The chemical problem at this site is that exposed aromatic rings sit among charged side chains, spread over a helix, a few strands and their neighbouring loops. A binder has to cover the rings without stranding the charges. The target is a lipoprotein SmpA/OmlA domain-containing protein from Nitrospirota, and the binder is a 68-residue minibinder with two helices joined by a loop. All structures and effects on binding here are computed predictions, not measurements.

Target sequence: MTMIKTIRCLSGIGVLALMAGCASMPTLEQQEQLVQANNLVLDQITTRAVVNAWGKPPLYHSEFSYFFVMPDFRVIPRSRVGTGEAPKGWKAGVHAGEGVYFAYPDRGWLLVFLDDRLAYKEELKAEELRALAKSWAYEDRFKTRLDEAPRP

Starting design and first lead: DEILRRLEERLEKYQEQLAFNIRVLAGEEEPMEGFDEEDIKYLIEYSKDKIANLKVAIEVRKAELAAQ

Predicted starting complex, target first:
């Protein structure tokens, strides 16, 4: 009994190592541990892992989103929104898809996911995160106001 | 190309938003309810950043397409 349990433990460790070598993506539990440790690794964290670890984001947005990698550099030109260091392994060019934005004012994080993988992160103060979310609300209302306004 | 089209569509959107908010600060447009002068100034800088970023992304995408 003791020998069988020891062999299974060693076999379990070996199987885990082999499975990790075959998989390029951490498991949901591993992602949750990264999030809990405030180790927000690009391209390895999904929205579900963040929600499981931190709860639903107080501020949320979704839209068509894009990121770009310069041909001679792996650095995305920085701006206040939508740029930063690229996920490891991204090729030069434009990476676009469905963007999901999580903002946690009390934690000071903006997280942006492209096709359900963390593509961008920025540490911001709570007031900056709330201002950004107000910008998202403005964009939706701006379109509606123009559509409702009489035209000459 | 769908990506290029969507990038150009978004560029036009932010250019319209920027122009509108500049007119608001100049007293030529009515501000949206719930957005004060500080909000409008923030939105102007936000739109400028988006426009600059989109122009670069459009050029990067055009170069990708030309290399195909």

## Mutant 1: R6Y/P31Y

R6Y/P31Y is predicted to be strongly deleterious. In helix 1, Tyr6 lies against target Phe64 as arginine did and adds a hydrogen bond to its backbone, while loop position 31 makes no lasting contact either way. Binder Arg10 comes off that ring, however, and binder Ala57 and Val60 leave target Phe68. These losses may outweigh the new bond.

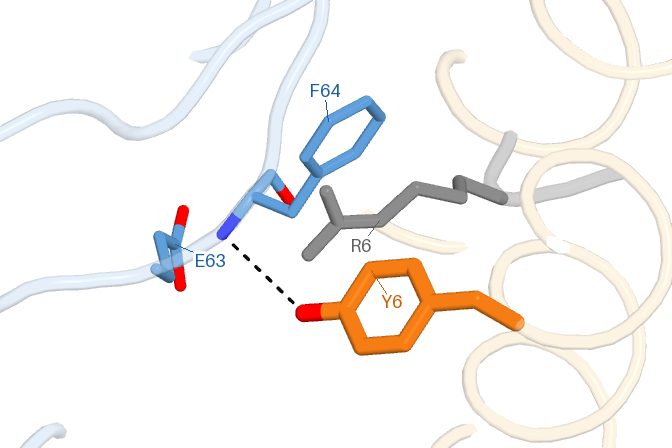
R6Y, with the old side chain in gray, the new one in orange, and target Glu63 and Phe64 in blue. These views use one predicted model apiece and draw its polar contacts as dashes; the text goes by what most predictions agree on, which may be fewer bonds.

## Mutant 2: A57D

Predicted affinity is lower with A57D. This helix 2 alanine touches target Tyr66 and Phe68; aspartate keeps the first and trades the second for a salt bridge to target Arg78. The binder also shifts, breaking the links from its Arg10 to target Glu63 and its Tyr14 to target Glu139, which may explain the cost.

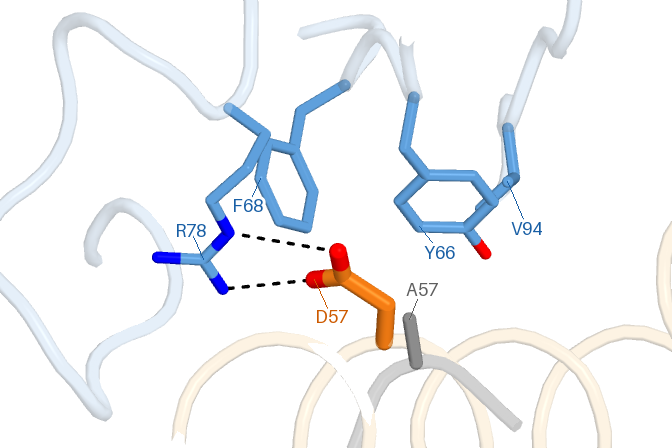
A57D with target Tyr66, Phe68 and Arg78.

## Mutant 3: V60E/E64Q

V60E/E64Q is predicted to impair binding. Near the end of helix 2, Val60 covers target Phe68, Gly93 and Val94, whereas glutamate meets target Trp90 instead. Binder Gln64 gains a hydrogen bond to the Val94 backbone, apparently too little to repay the lost nonpolar packing.

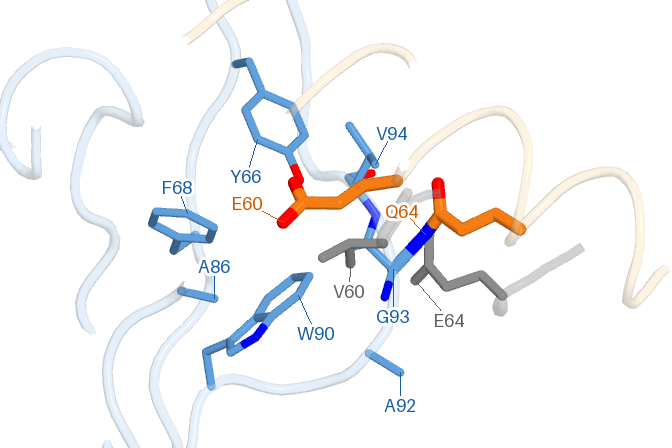
V60E/E64Q with target Phe68, Trp90, Gly93 and Val94.

## Mutant 4: E16Y

E16Y is predicted to be neutral and is not kept. Glu16 in helix 1 only grazes target Phe142, while tyrosine rests on both Phe142 and Leu146. The contacts don't explain why this brings no gain.

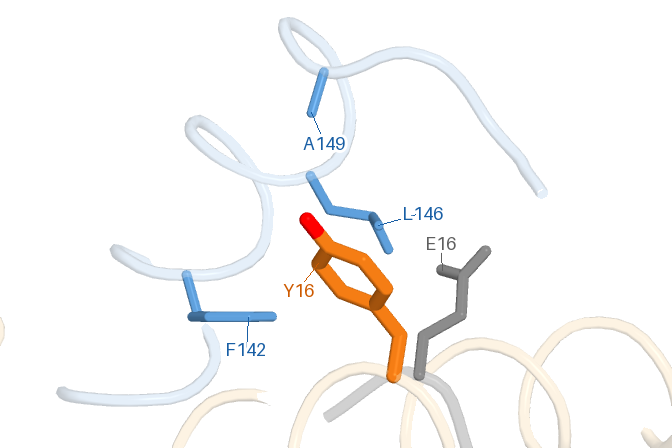
E16Y beside target Phe142 and Leu146.

## Mutant 5: G34S/D39L/L43K

G34S/D39L/L43K is predicted to diminish binding sharply. Target Lys134 loses its hydrogen bond to the binder's Gly34 backbone and its salt bridge to Asp39. Binder Leu43 sits on target Ser135 and Tyr138, but Lys43 lands on Phe142 in a different pose. Removing one charge and putting another into a packed position plausibly unseats this region.

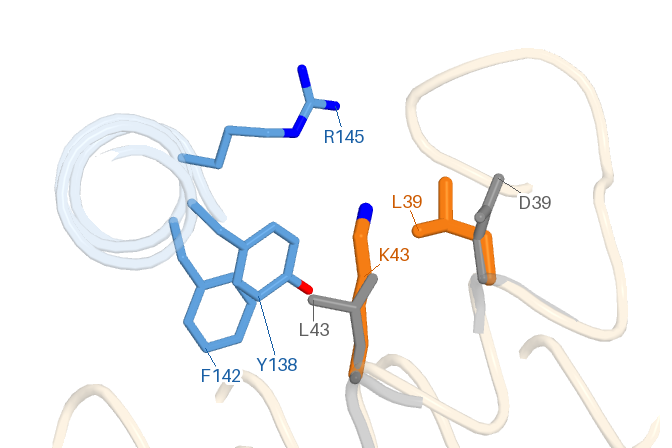
L43K and D39L near target Tyr138, Phe142 and Arg145, with the old binder overlaid on the new pose.

## Mutant 6: A57F

A57F is predicted to be very harmful. No reliable complex emerges, so the new contacts are unknown. A phenyl ring may be too large for the spot where binder Ala57 meets target Tyr66 and Phe68.

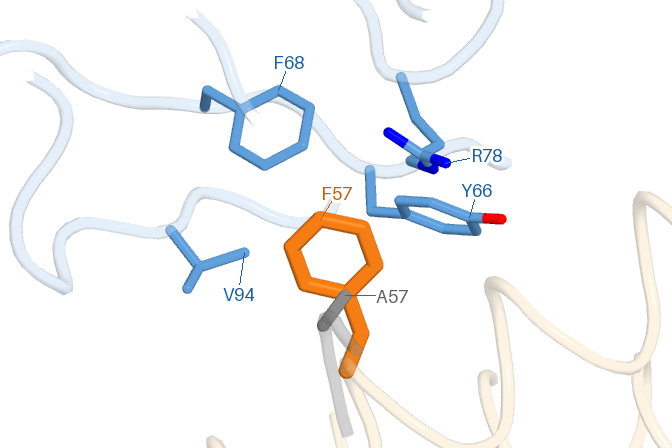
A57F with target Tyr66, Phe68 and Arg78.

## Mutant 7: Q17K/F35W/K50R

With Q17K/F35W/K50R, predicted affinity is far lower. In the current lead, Gln17 and Phe35 both contact target Tyr138, while Lys50 only brushes the target. The mutant cannot be placed with confidence, and no single change can be blamed.

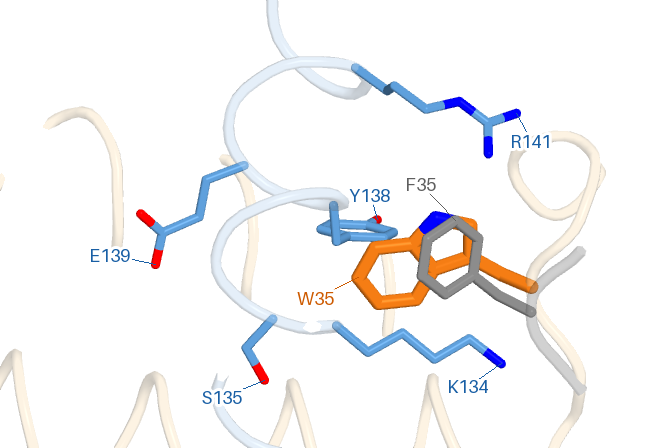
F35W near target Lys134 and Tyr138, with the mutant overlaid on the earlier pose.

## Mutant 8: M32I/L43F

M32I/L43F is predicted to improve binding and becomes the current lead. In the loop, Ile32 keeps methionine's contacts with target Tyr138, Arg141 and Phe142 and adds Arg145. In helix 2, Phe43 extends leucine's coverage of target Ser135 and Tyr138 to Lys134. Binder Asn21 and Ile40 also close on Tyr138, and binder Glu29 pairs with Arg145. Together, the changes seem to build a snugger nonpolar enclosure for the target tyrosine.

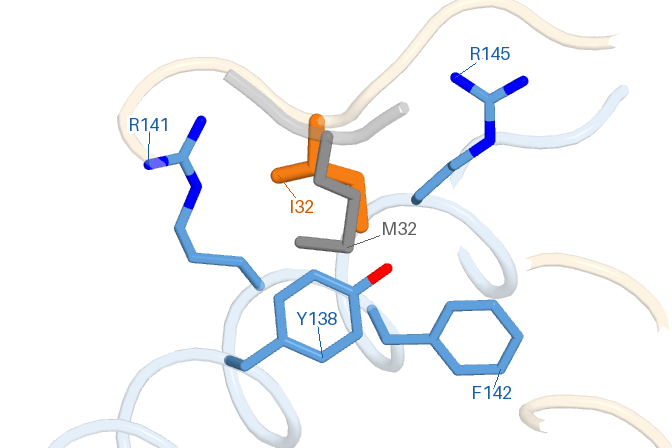
M32I with target Tyr138, Arg141, Phe142 and Arg145.

## Mutant 9: Y46R

Y46R is predicted to be beneficial and is carried forward. Tyr46 in helix 2 lies on target Leu132 and Ser135. Arginine gives up Leu132, but hydrogen-bonds to Ser135 and forms a salt bridge with target Glu139, which binder Lys50 now also reaches. A long cationic side chain probably suits this acidic spot better than a ring does.

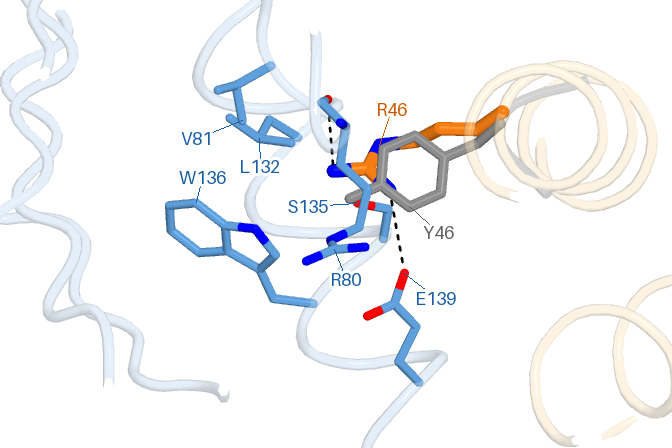
Y46R with target Leu132, Ser135 and Glu139.

## Mutant 10: D49N

D49N is predicted to be harmless, and the current lead stands. Asp49 in helix 2 has no stable partner, and asparagine merely skims target Ser79, as befits a peripheral position. Binder Lys50 switches from target Glu139 to Glu63.

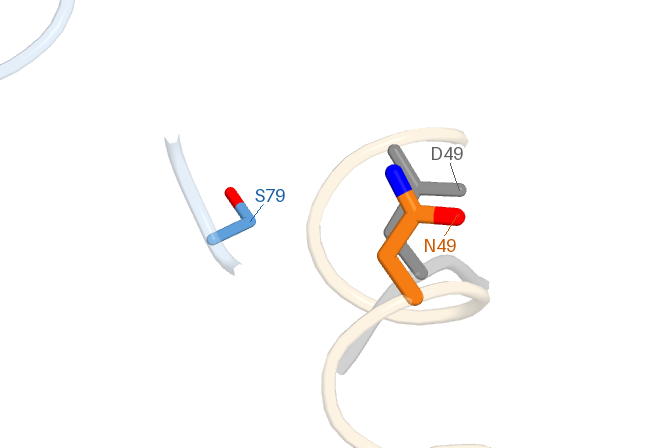
D49N beside target Ser79.

## Mutant 11: L7M/Y42M

L7M/Y42M is predicted to be deleterious. Binder Met7 retains target Phe64 and Tyr66 and adds Val94, while Met42 touches target Ala131 as tyrosine did. The damage may be indirect, since binder Arg46 loses its hold on target Ser135 and Glu139.

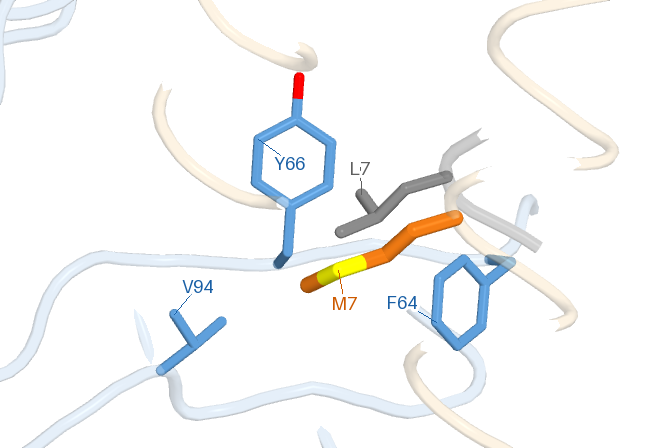
L7M with target Phe64, Tyr66 and Val94.

## Mutant 12: I32W/G34W/F43L

I32W/G34W/F43L is predicted to impair binding severely. Binder positions 32 and 43 both leave target Tyr138 as the pose changes: Trp32 sits on target Arg145 and Pro150, and Leu43 on target Phe142 and Leu146. Binder Trp34 hardly engages. The two indoles may be too bulky for the loop, particularly as Leu43 is compatible with the starting pose.

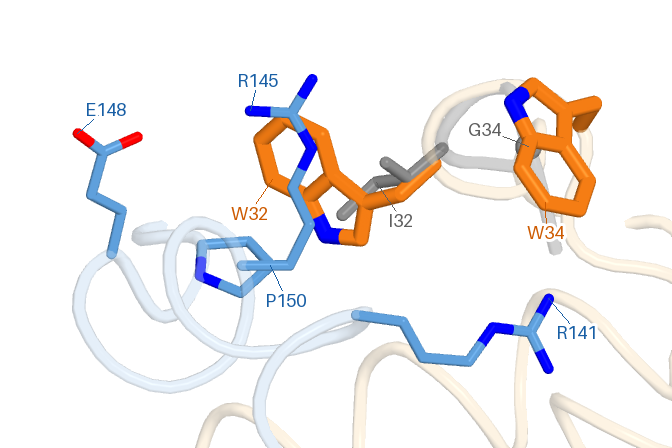
I32W and G34W near target Arg141, Arg145 and Pro150, with the old binder overlaid on the new pose.

## Mutant 13: I40L/K50S/A57M

Predicted affinity is much lower for I40L/K50S/A57M, all in helix 2. Leu40 still meets target Tyr138, but Ser50 cannot keep lysine's salt bridge to target Glu139. Met57 adds contacts with target Phe67 and Arg78, while binder Leu7 and Leu54 lose target Phe64 and Tyr66, respectively. Both the missing charge and the added bulk could contribute.

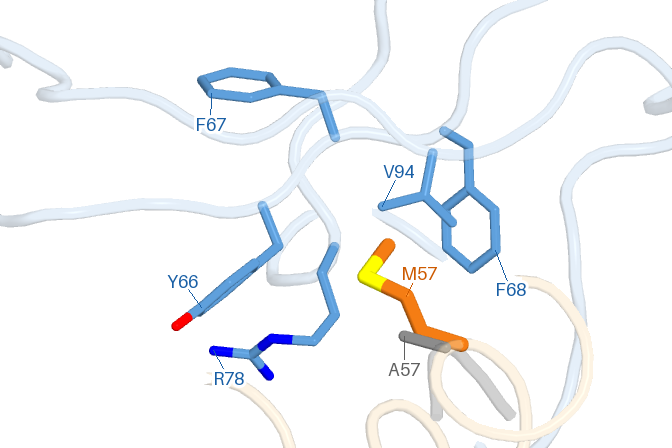
A57M with target Tyr66, Phe67, Phe68 and Arg78.

## Mutant 14: I3S/D39F

I3S/D39F is predicted to be highly deleterious. Early in helix 1, serine gives up most of isoleucine's contact with target Ala96. Binder Phe39 lies against target Lys134 and Tyr138 but cannot pair with the lysine's charge as aspartate did. Either loss may matter.

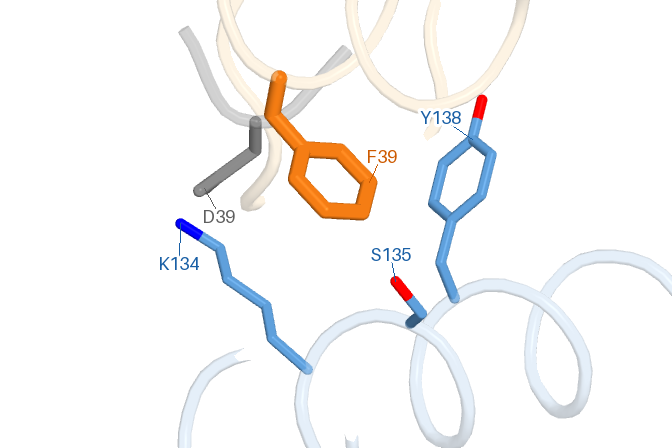
D39F with target Lys134, Ser135 and Tyr138.

## Mutant 15: I3T/E33T

I3T/E33T is predicted to diminish binding. In the loop, Thr33 keeps the backbone hydrogen bond to target Arg141 and adds one from its side chain. Binder Thr3, like serine, scarcely reaches target Ala96, suggesting that this position needs a larger nonpolar group.

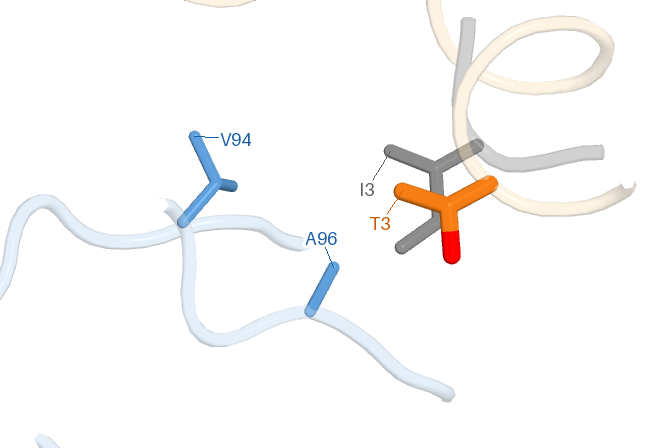
I3T beside target Val94 and Ala96.

## Mutant 16: R6H/R10E

R6H/R10E is predicted to be very harmful. Both helix 1 arginines lie on target Phe64, with Arg6 paired to target Glu98 and Arg10 to target Glu63. His6 keeps only the ring contact, and Glu10 disengages. Losing both salt bridges while placing an acid near Glu63 is a likely cause.

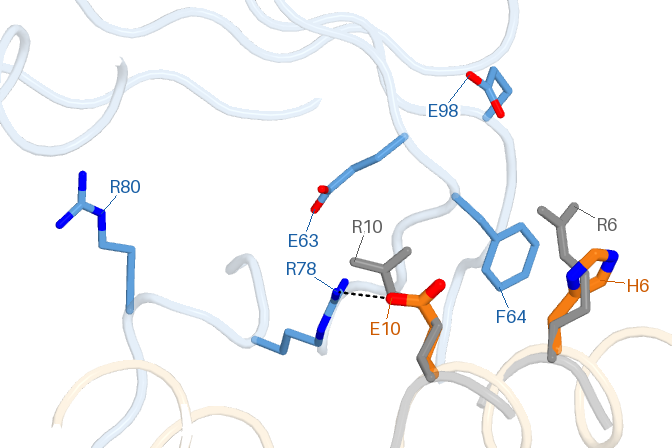
R6H/R10E with target Glu63, Phe64 and Glu98.

## Mutant 17: R10N/K13F/A57D

R10N/K13F/A57D is predicted to boost binding, and all three changes enter the current lead. Where Lys13 in helix 1 only grazed target Phe142, phenylalanine nestles among target Glu139, Phe142, Lys143 and Leu146. Binder Asn10 hydrogen-bonds to the target Phe64 backbone, and binder Lys50 takes over Arg10's salt bridge to target Glu63. Binder Asp57 again pairs with target Arg78. Burying the new ring is an attractive explanation, but it is not tested alone, and A57D could be either helping here or being outweighed.

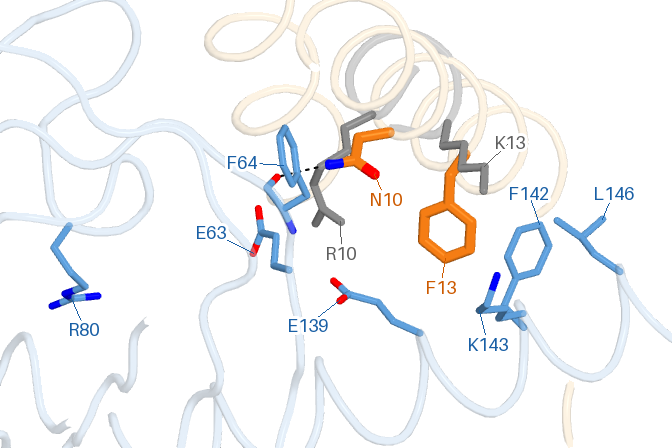
K13F and R10N with target Glu63, Phe64, Glu139, Phe142 and Leu146.

## Mutant 18: I32D/F35W/R46Q

For I32D/F35W/R46Q, predicted affinity is far lower. Binder Asp32 exchanges packing against target Tyr138, Arg141 and Phe142 for a salt bridge to Arg145, and Gln46 loses arginine's bridge to target Glu139. Binder Trp35 keeps phenylalanine's partners, so the other two changes look more suspect.

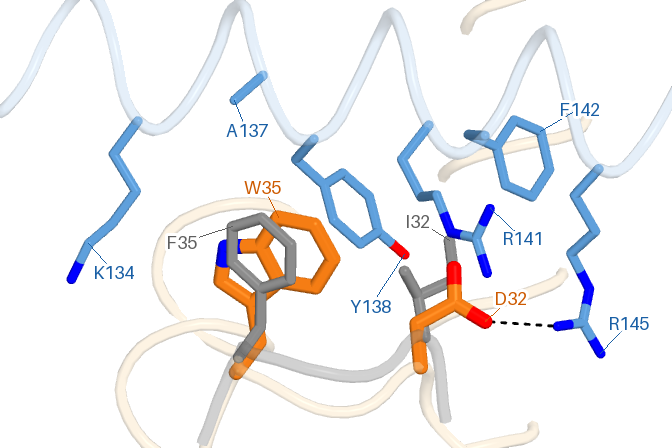
F35W and I32D with target Lys134, Tyr138, Phe142 and Arg145.

## Mutant 19: N21M

N21M is predicted to impair binding greatly. In helix 1, methionine still touches target Tyr138 but lacks asparagine's hydrogen bond to it. The binder loop also loosens: Glu30 loses its backbone bond to target Arg145, and Ile32 leaves target Arg141 and Phe142. A small polar residue here seems to satisfy the tyrosine while leaving room for the loop.

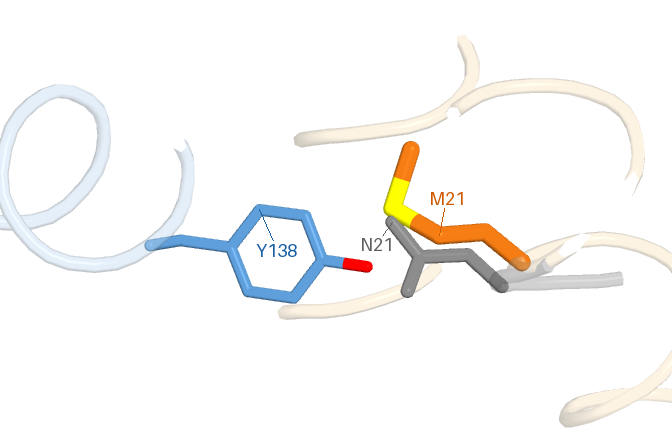
N21M beside target Tyr138.

## The resulting design

The best design is mutant 17, which carries R10N/K13F/M32I/L43F/Y46R/A57D. Its predicted affinity is far higher than the starting design's, and its interface is modelled with confidence.

Final sequence: DEILRRLEENLEFYQEQLAFNIRVLAGEEEPIEGFDEEDIKYFIERSKDKIANLKVDIEVRKAELAAQ

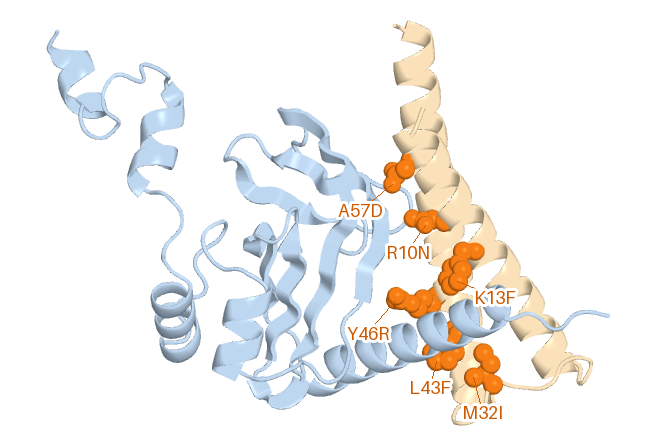
The final complex, with the target pale blue, the binder pale orange, and side chains that differ from the start as orange spheres.

## What this target wants

The predictions favor enclosing target Tyr138 with nonpolar binder residues (Ile32, Phe35, Ile40 and Phe43) and giving it a hydrogen bond from Asn21. Binder Phe13, Gln17 and Phe20 cover the neighbouring target Phe142. Complementary charges border this patch, with binder Asp39 facing target Lys134 and binder Arg46 facing target Glu139. Of these preferences, only Asn21 and Arg46 rest on single changes.

On the target's strands, the predictions favor nonpolar binder residues at 3, 7 and 60 against target Phe64, Tyr66 and Ala96, plus cations for target Glu98 and Glu63, here binder Arg6 and Lys50. Binder position 10 accepts arginine or asparagine. Position 57 seems best kept small, with aspartate appearing in an improved design only alongside other changes.

The predictions argue against bulk at binder position 57, tryptophans in the loop, charges at 32, 43 or 60, small polar residues at 3, and an acid at 10, though most of these come from combined changes. Extra contacts are rarely predicted to pay when they cost the packing around target Tyr138 or leave a target charge without a partner.